Interviewer: What surface of the target does the binder cover?

Designer: A largely hydrophobic helical face, bordered by charged residues and a loop, on a DUF1878 domain-containing protein from Acetivibrio clariflavus. A 65-residue minibinder lays two helices across it. The structures and binding effects here may be plausible, but all are computed, not measured.

Interviewer: The target sequence is MDLLEYKIKLLHTIVTGMEGYNHSFFSFVIDHNITEEQTGIIMKALTLLKDRLTDGKVSEEIGEVMEGNSKHLKMLDKAALPSFTDFKEFSQALLGDEINPEYLLKSIYMQNIHKELCEYLLKDLKK

The starting binder is NDKKKEFLKKMEEVFSLLQAKIERVKEKVAGGDEEAIEFLNMLNRLLPTLKQEIEEYKKEIEAEQ

The two are predicted to dock like this:
Amino acid sequence: MDLLEYKIKLLHTIVTGMEGYNHSFFSFVIDHNITEEQTGIIMKALTLLKDRLTDGKVSEEIGEVMEGNSKHLKMLDKAALPSFTDFKEFSQALLGDEINPEYLLKSIYMQNIHKELCEYLLKDLKK
Amino acid sequence: NDKKKEFLKKMEEVFSLLQAKIERVKEKVAGGDEEAIEFLNMLNRLLPTLKQEIEEYKKEIEAEQ
């Protein structure tokens, strides 16, 4: 889906959704011209980091099914607790240095996407 | 060209929905729903952006005729 079509899809979701839902991540995506492909990679990255937080490692299924093999997802495939540095380096590799990794993460948190992971990473940032 | 005109109709539909959403959220803010304030601010930022994209898309369609 091209970028403009993706933006309109996200806007439609925002305006037809229930009131009281925060749409901060979708708004961030629209504002920063983040593509549908990049958004999908971000969601997969959050799942990988969540698995590291809960299980101490990336699940075997995700490690085997990184088909289309974004090099950005492979950089997160570690048997260790996640860190904000992991997320920051991932964000810089995928989106470039113009997009602030902390603001991206906050927008995800405020939209209630992987809330426990986001809280963990944001606390790690403060250290 | 017909696909582009159909997409323009979709953009204008979403613009109308966004305007209507803003009005409904304004009513929530007026009723004391403080969580709606941040949502209203977000919607107000998106409205002029969408309007500009619609105008630019119309110009692209006209340039191809």

Each mutant is compared with the best design so far, the reference. What does L18E do?

Designer: It makes a much poorer predicted binder. Leu18, in the binder's first helix, rests against target Val15. Glutamate still reaches that valine, probably at the cost of holding a charge against a greasy surface. Binder Phe7 and Leu17 also lose contacts.

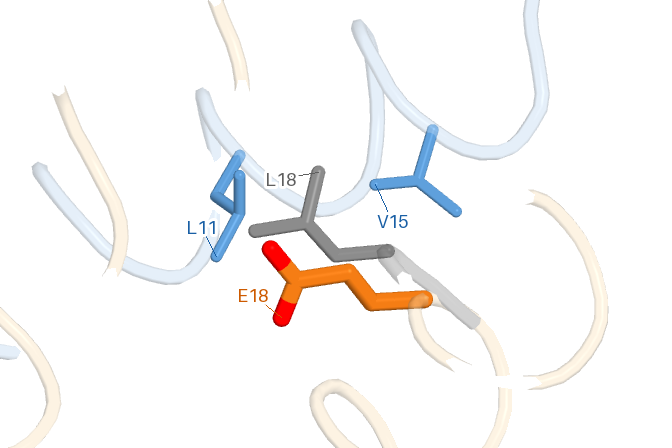
L18E near target Leu11 and Val15, with the old side chain gray, the new one orange and target residues blue. Here and below, any dashes link polar atoms that lie close in one sampled model; the text follows the consensus of the predictions, so the two can differ.

Interviewer: And F7A+E38Y?

Designer: This mutant is a far poorer predicted binder. The binder's Phe7 covers target Leu4, Glu5 and Ile8, whereas alanine only grazes Ile8. Tyr38, in the second helix, merely brushes target Asn22 and Ser24. Losing the ring is the likelier cause, though the mutations come together.

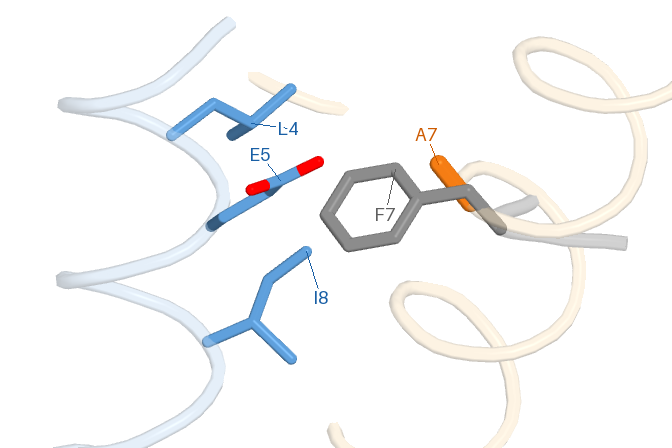
F7A beside target Leu4, Glu5 and Ile8.

Interviewer: What about V14Y+M42N?

Designer: A much poorer predicted binder, with no reliable placement on the target. In the reference, binder Val14 meets target Leu11 and His12, and binder Met42 meets His23 and Ser27. Tyrosine may be too bulky, or asparagine too short and polar.

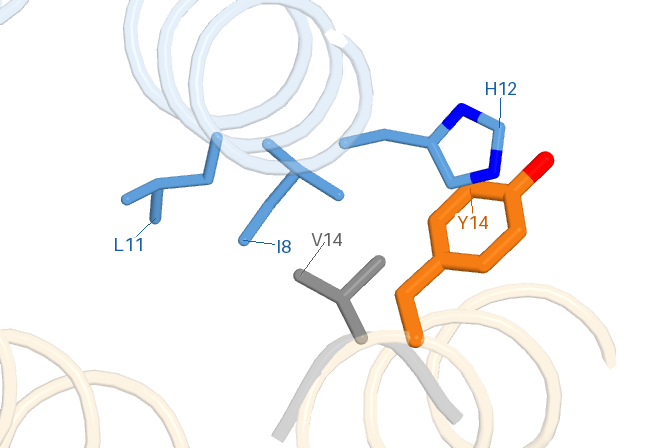
V14Y, laid onto the reference pose, with target Ile8, Leu11 and His12.

Interviewer: How does L18D+Y57F fare?

Designer: It is a far poorer predicted binder. Binder Phe57 keeps the tyrosine's contact with target Leu4 and adds Met1. Asp18 puts a charge against target Val15, as glutamate does, making it the main suspect. Binder Val14 and Leu46 also slip off target Leu11.

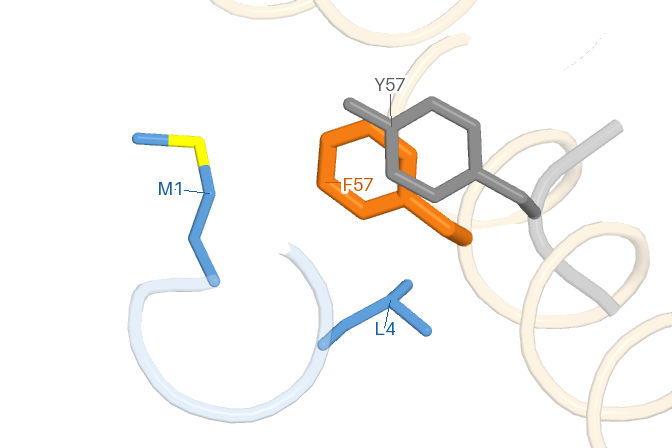
Y57F with target Met1 and Leu4.

Interviewer: What comes of F7Y+L17M?

Designer: A much poorer predicted binder. Binder Tyr7 retains target Glu5 and Ile8 but loses Leu4, while Met17 keeps target Val15 and adds His12. The extra hydroxyl may displace the ring, but the methionine could share the blame.

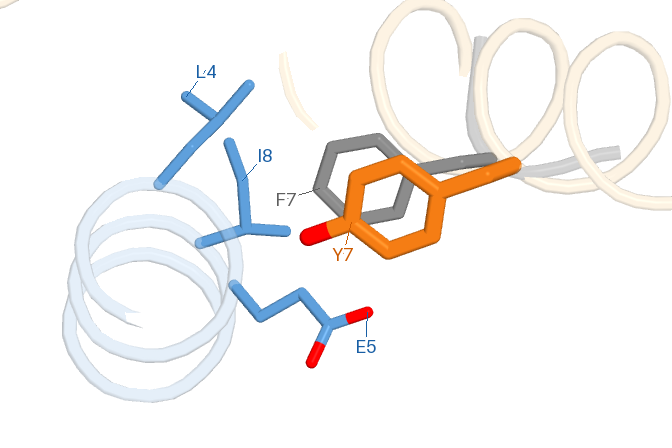
F7Y with target Leu4, Glu5 and Ile8.

Interviewer: And K10L+R45L?

Designer: That pair gives a poorer predicted binder. Binder Leu10 settles against target Ile8, which the lysine only skims. Leu45 loses the arginine's faint touch on target Ser27, and binder Leu46 leaves target Leu11. Neither mutation can be singled out.

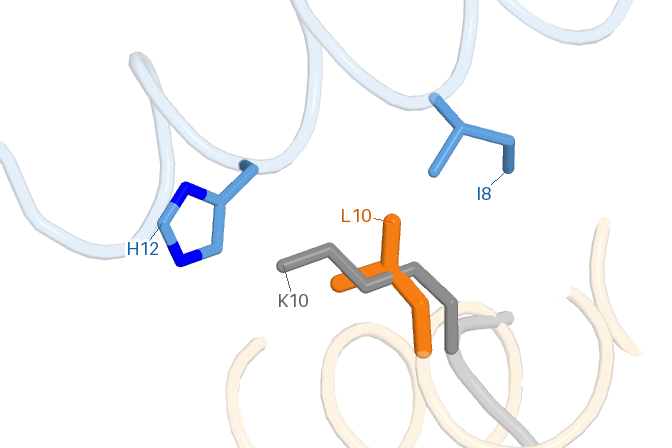
K10L near target Ile8 and His12.

Interviewer: What does F39E do?

Designer: It yields a better predicted binder and becomes the reference. Phe39, in the binder's second helix, lies against target Ile14 and His23. Glutamate instead hydrogen bonds to the backbone of target Gly20, and binder Lys21 gains a bond to the Ile14 backbone. Exposed backbone around the loop seems to reward polar partners.

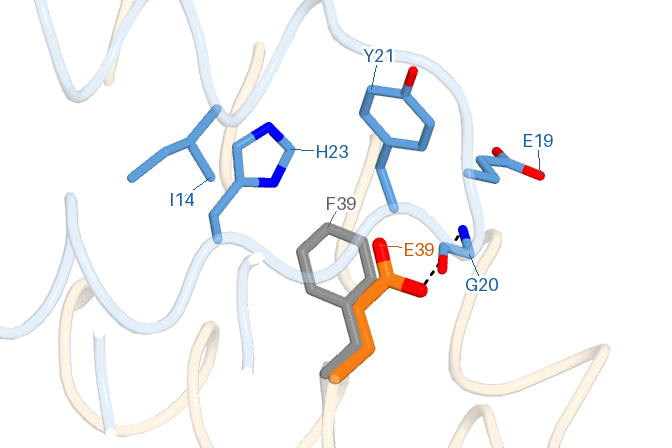
F39E with target Ile14, Gly20 and His23.

Interviewer: How about F7I?

Designer: The mutant is a poorer predicted binder. Binder Ile7 keeps only target Glu5, giving up Leu4 and Ile8. Being hydrophobic is apparently insufficient here, as the shorter, branched side chain fails to span the patch.

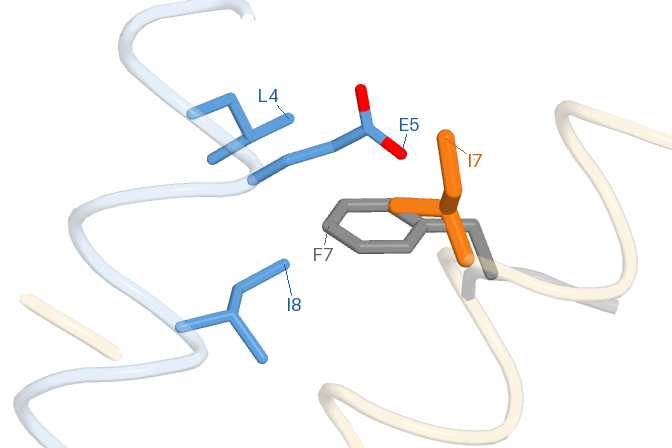
F7I beside target Leu4, Glu5 and Ile8.

Interviewer: And K10Y?

Designer: It is a comparable predicted binder, so the reference stays. Where binder Lys10 just skims target Ile8, tyrosine lies against Ile8 and His12 and hydrogen bonds to the histidine. The added contacts bring no evident gain.

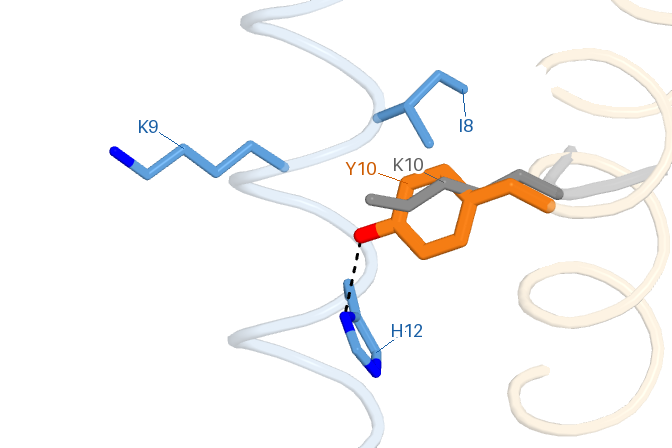
K10Y with target Ile8, Lys9 and His12.

Interviewer: What happens with L18Y?

Designer: We get a far poorer predicted binder. Binder Tyr18 keeps target Val15 and extends to Leu11, while binder Leu46 loses its hold on Leu11. The large ring may crowd the space between the helices.

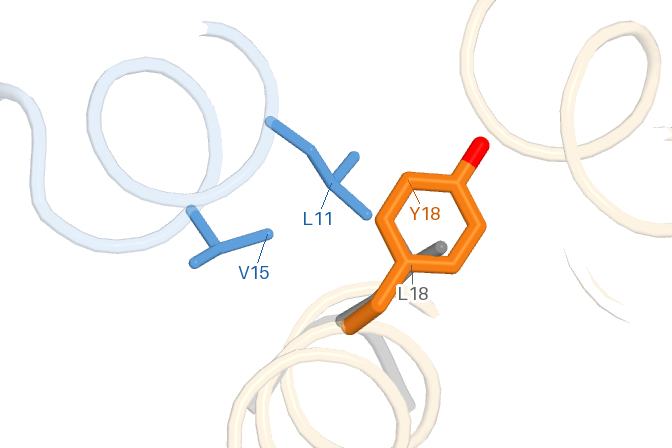
L18Y with target Leu11 and Val15.

Interviewer: And K21H+E53R?

Designer: This is a much poorer predicted binder, and its position on the target is uncertain. In the reference, binder Lys21 hydrogen bonds to the backbone of target Ile14 and Gly17, and binder Glu53 forms a salt bridge with target Lys7. Histidine probably lacks the reach, and arginine would face a like charge. Either could be responsible.

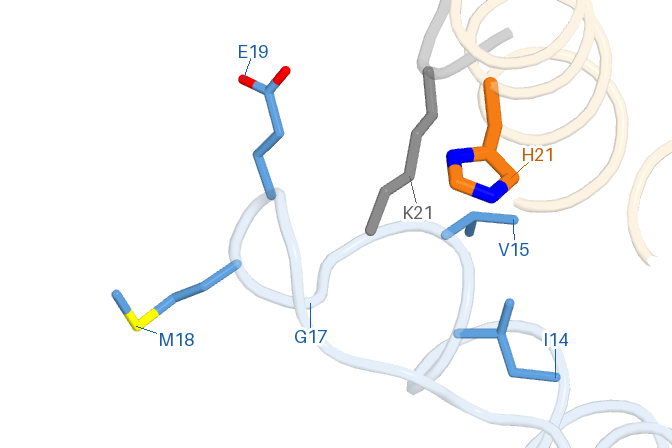
K21H near target Ile14, Val15, Gly17 and Glu19.

Interviewer: What about F7M+L46Q?

Designer: As a predicted binder it is about level with the reference. Long, flexible Met7 preserves the phenylalanine's contacts with target Leu4, Glu5 and Ile8. Binder Gln46 keeps target Leu11 and trades Ile30 for a hydrogen bond to Asp31. Losses elsewhere, including the salt bridge to target Lys7, may offset any benefit.

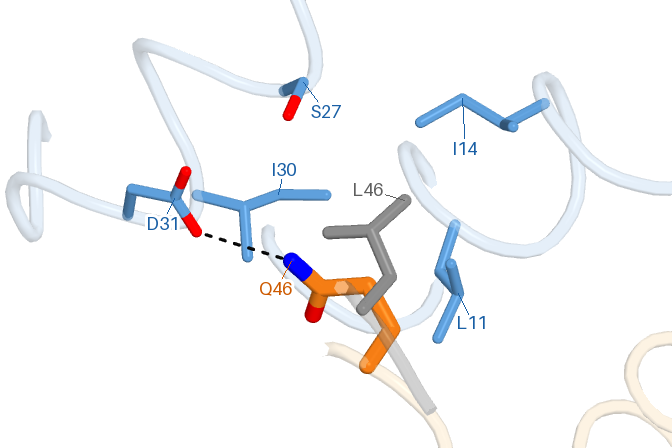
L46Q with target Leu11, Ile30 and Asp31.

Interviewer: How does L43V+L50I turn out?

Designer: It is a poorer predicted binder. Binder Val43 loses the leucine's slight touch on target Ile14, while Ile50 still meets target Leu11. The contacts explain little, but both new residues branch next to the backbone, which helices tend to disfavor.

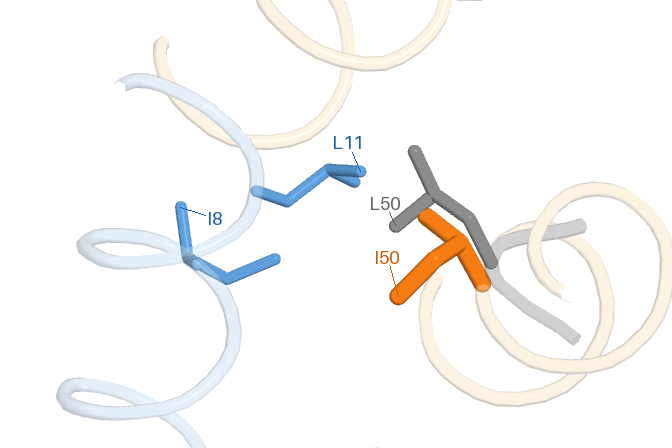
L50I near target Ile8 and Leu11.

Interviewer: And E39Y?

Designer: Neither a better nor a poorer predicted binder, so glutamate stays. Binder Tyr39 exchanges the Gly20 bond for contact with target Tyr21 and His23, hydrogen bonding to the latter. Binder Asp33 and Glu35 also engage target Tyr21, but binder Lys28 loses its salt bridge to Glu19. Glutamate and tyrosine can both hydrogen bond, which may be their advantage over phenylalanine.

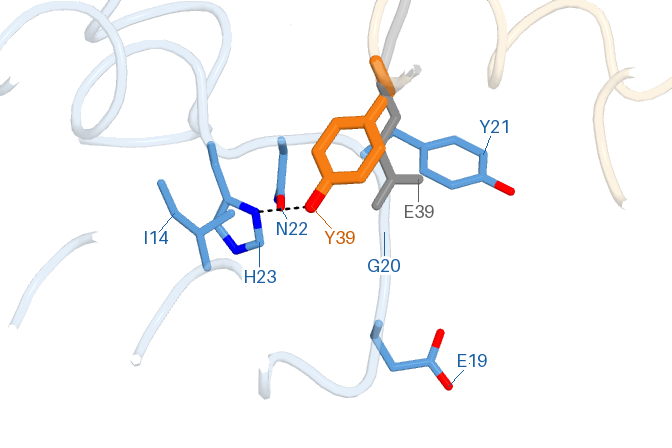
E39Y with target Gly20, Tyr21 and His23.

Interviewer: What does L47M+P48A give?

Designer: A better predicted binder, which becomes the reference. Neither binder position steadily touches the target before or after, so contacts do not explain it. Proline disrupts helical hydrogen bonding, and alanine may steady the second helix, though the methionine could also contribute.

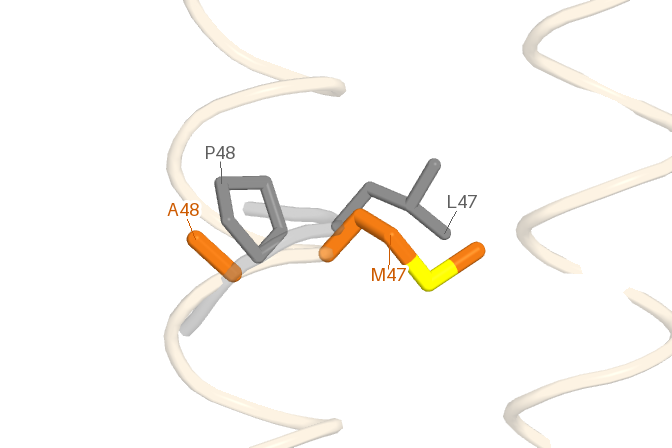
L47M+P48A, with no target residue close enough to draw.

Interviewer: And L17N+L18I?

Designer: The result is a poorer predicted binder, although both binder positions still touch target Val15 and binder Arg24 gains a salt bridge to Glu19. Polar asparagine may suit the valine less well, or isoleucine may sit awkwardly in the helix.

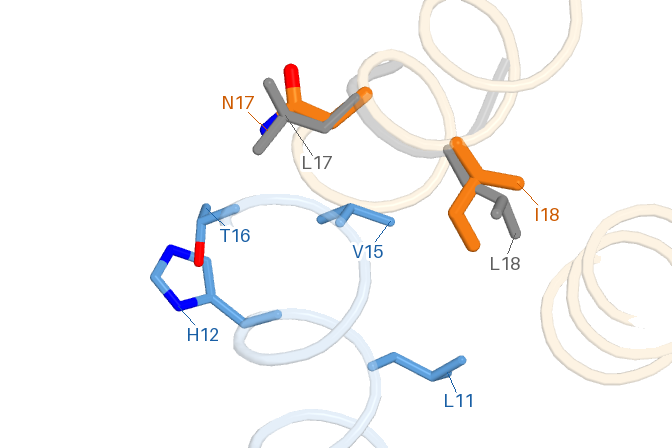
L17N+L18I near target Leu11, His12, Val15 and Thr16.

Interviewer: What about D33S+E34K?

Designer: It is an equivalent predicted binder. These binder positions, in the connecting loop and early in the second helix, make no lasting target contact in either form, which may be why their charges matter little.

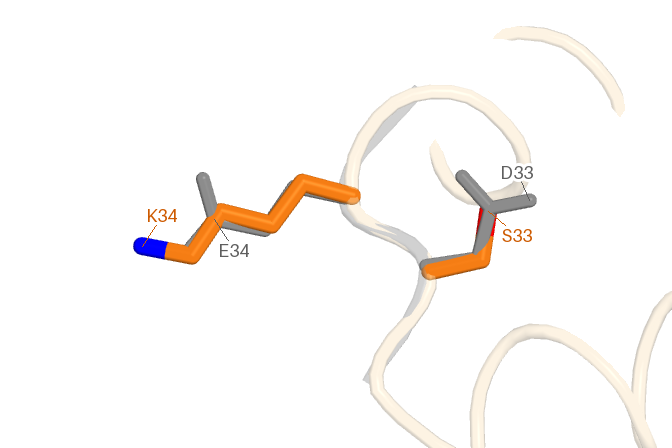
D33S+E34K, with no target residue close enough to draw.

Interviewer: And L18G?

Designer: This mutant is a similar predicted binder, and the reference stands. Binder Gly18 hardly reaches target Val15. Binder Lys21 and Arg24 gain contacts with the target's loop, while Lys28, Leu46 and Glu53 lose some of theirs. Position 18 seems to tolerate a missing side chain better than a charged or bulky one.

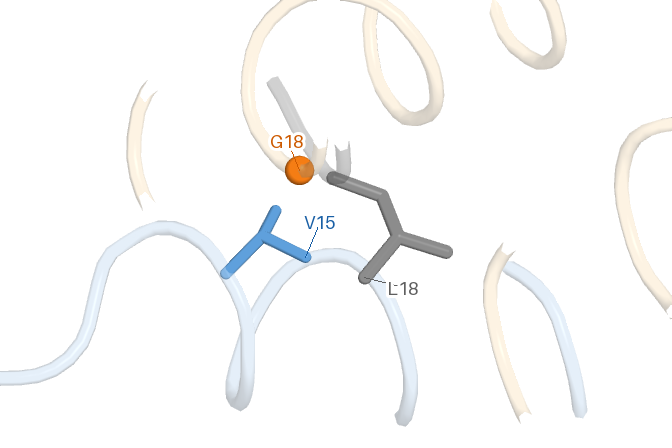
L18G beside target Val15.

Interviewer: Which design comes out best overall?

Designer: The one carrying F39E+L47M+P48A, a far better predicted binder than the start, with a confidently modelled interface. In that model binder Arg45 forms a salt bridge with target Asp31, while Glu39 shows no steady contact, so its bond to Gly20 is uncertain.

Its sequence is NDKKKEFLKKMEEVFSLLQAKIERVKEKVAGGDEEAIEELNMLNRLMATLKQEIEEYKKEIEAEQ

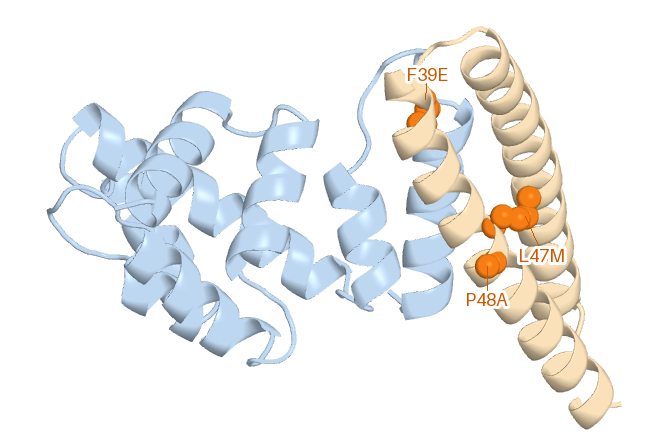
The final complex, with the target pale blue, the binder pale orange and side chains that differ from the start as orange spheres.

Interviewer: So what does this target want from a binder?

Designer: The predictions favor hydrophobic cover for target Leu4, Ile8, Leu11 and Val15, supplied by binder Phe7, Met11, Val14, Leu17, Leu18, Leu46, Leu50 and Tyr57. Position 7 appears to need the reach of phenylalanine or methionine. Around that strip, the favored design has binder Lys21 bonding to target backbone, and binder Lys28, Arg45 and Glu53 pairing with target Glu19, Asp31 and Lys7. Position 39 does best with a side chain that can hydrogen bond.

The predictions argue against acidic or bulky residues at binder position 18 and short ones at 7. More tentatively, since the evidence comes from paired mutations, they disfavor a large ring at 14, a positive charge at 53 and a proline within the second helix.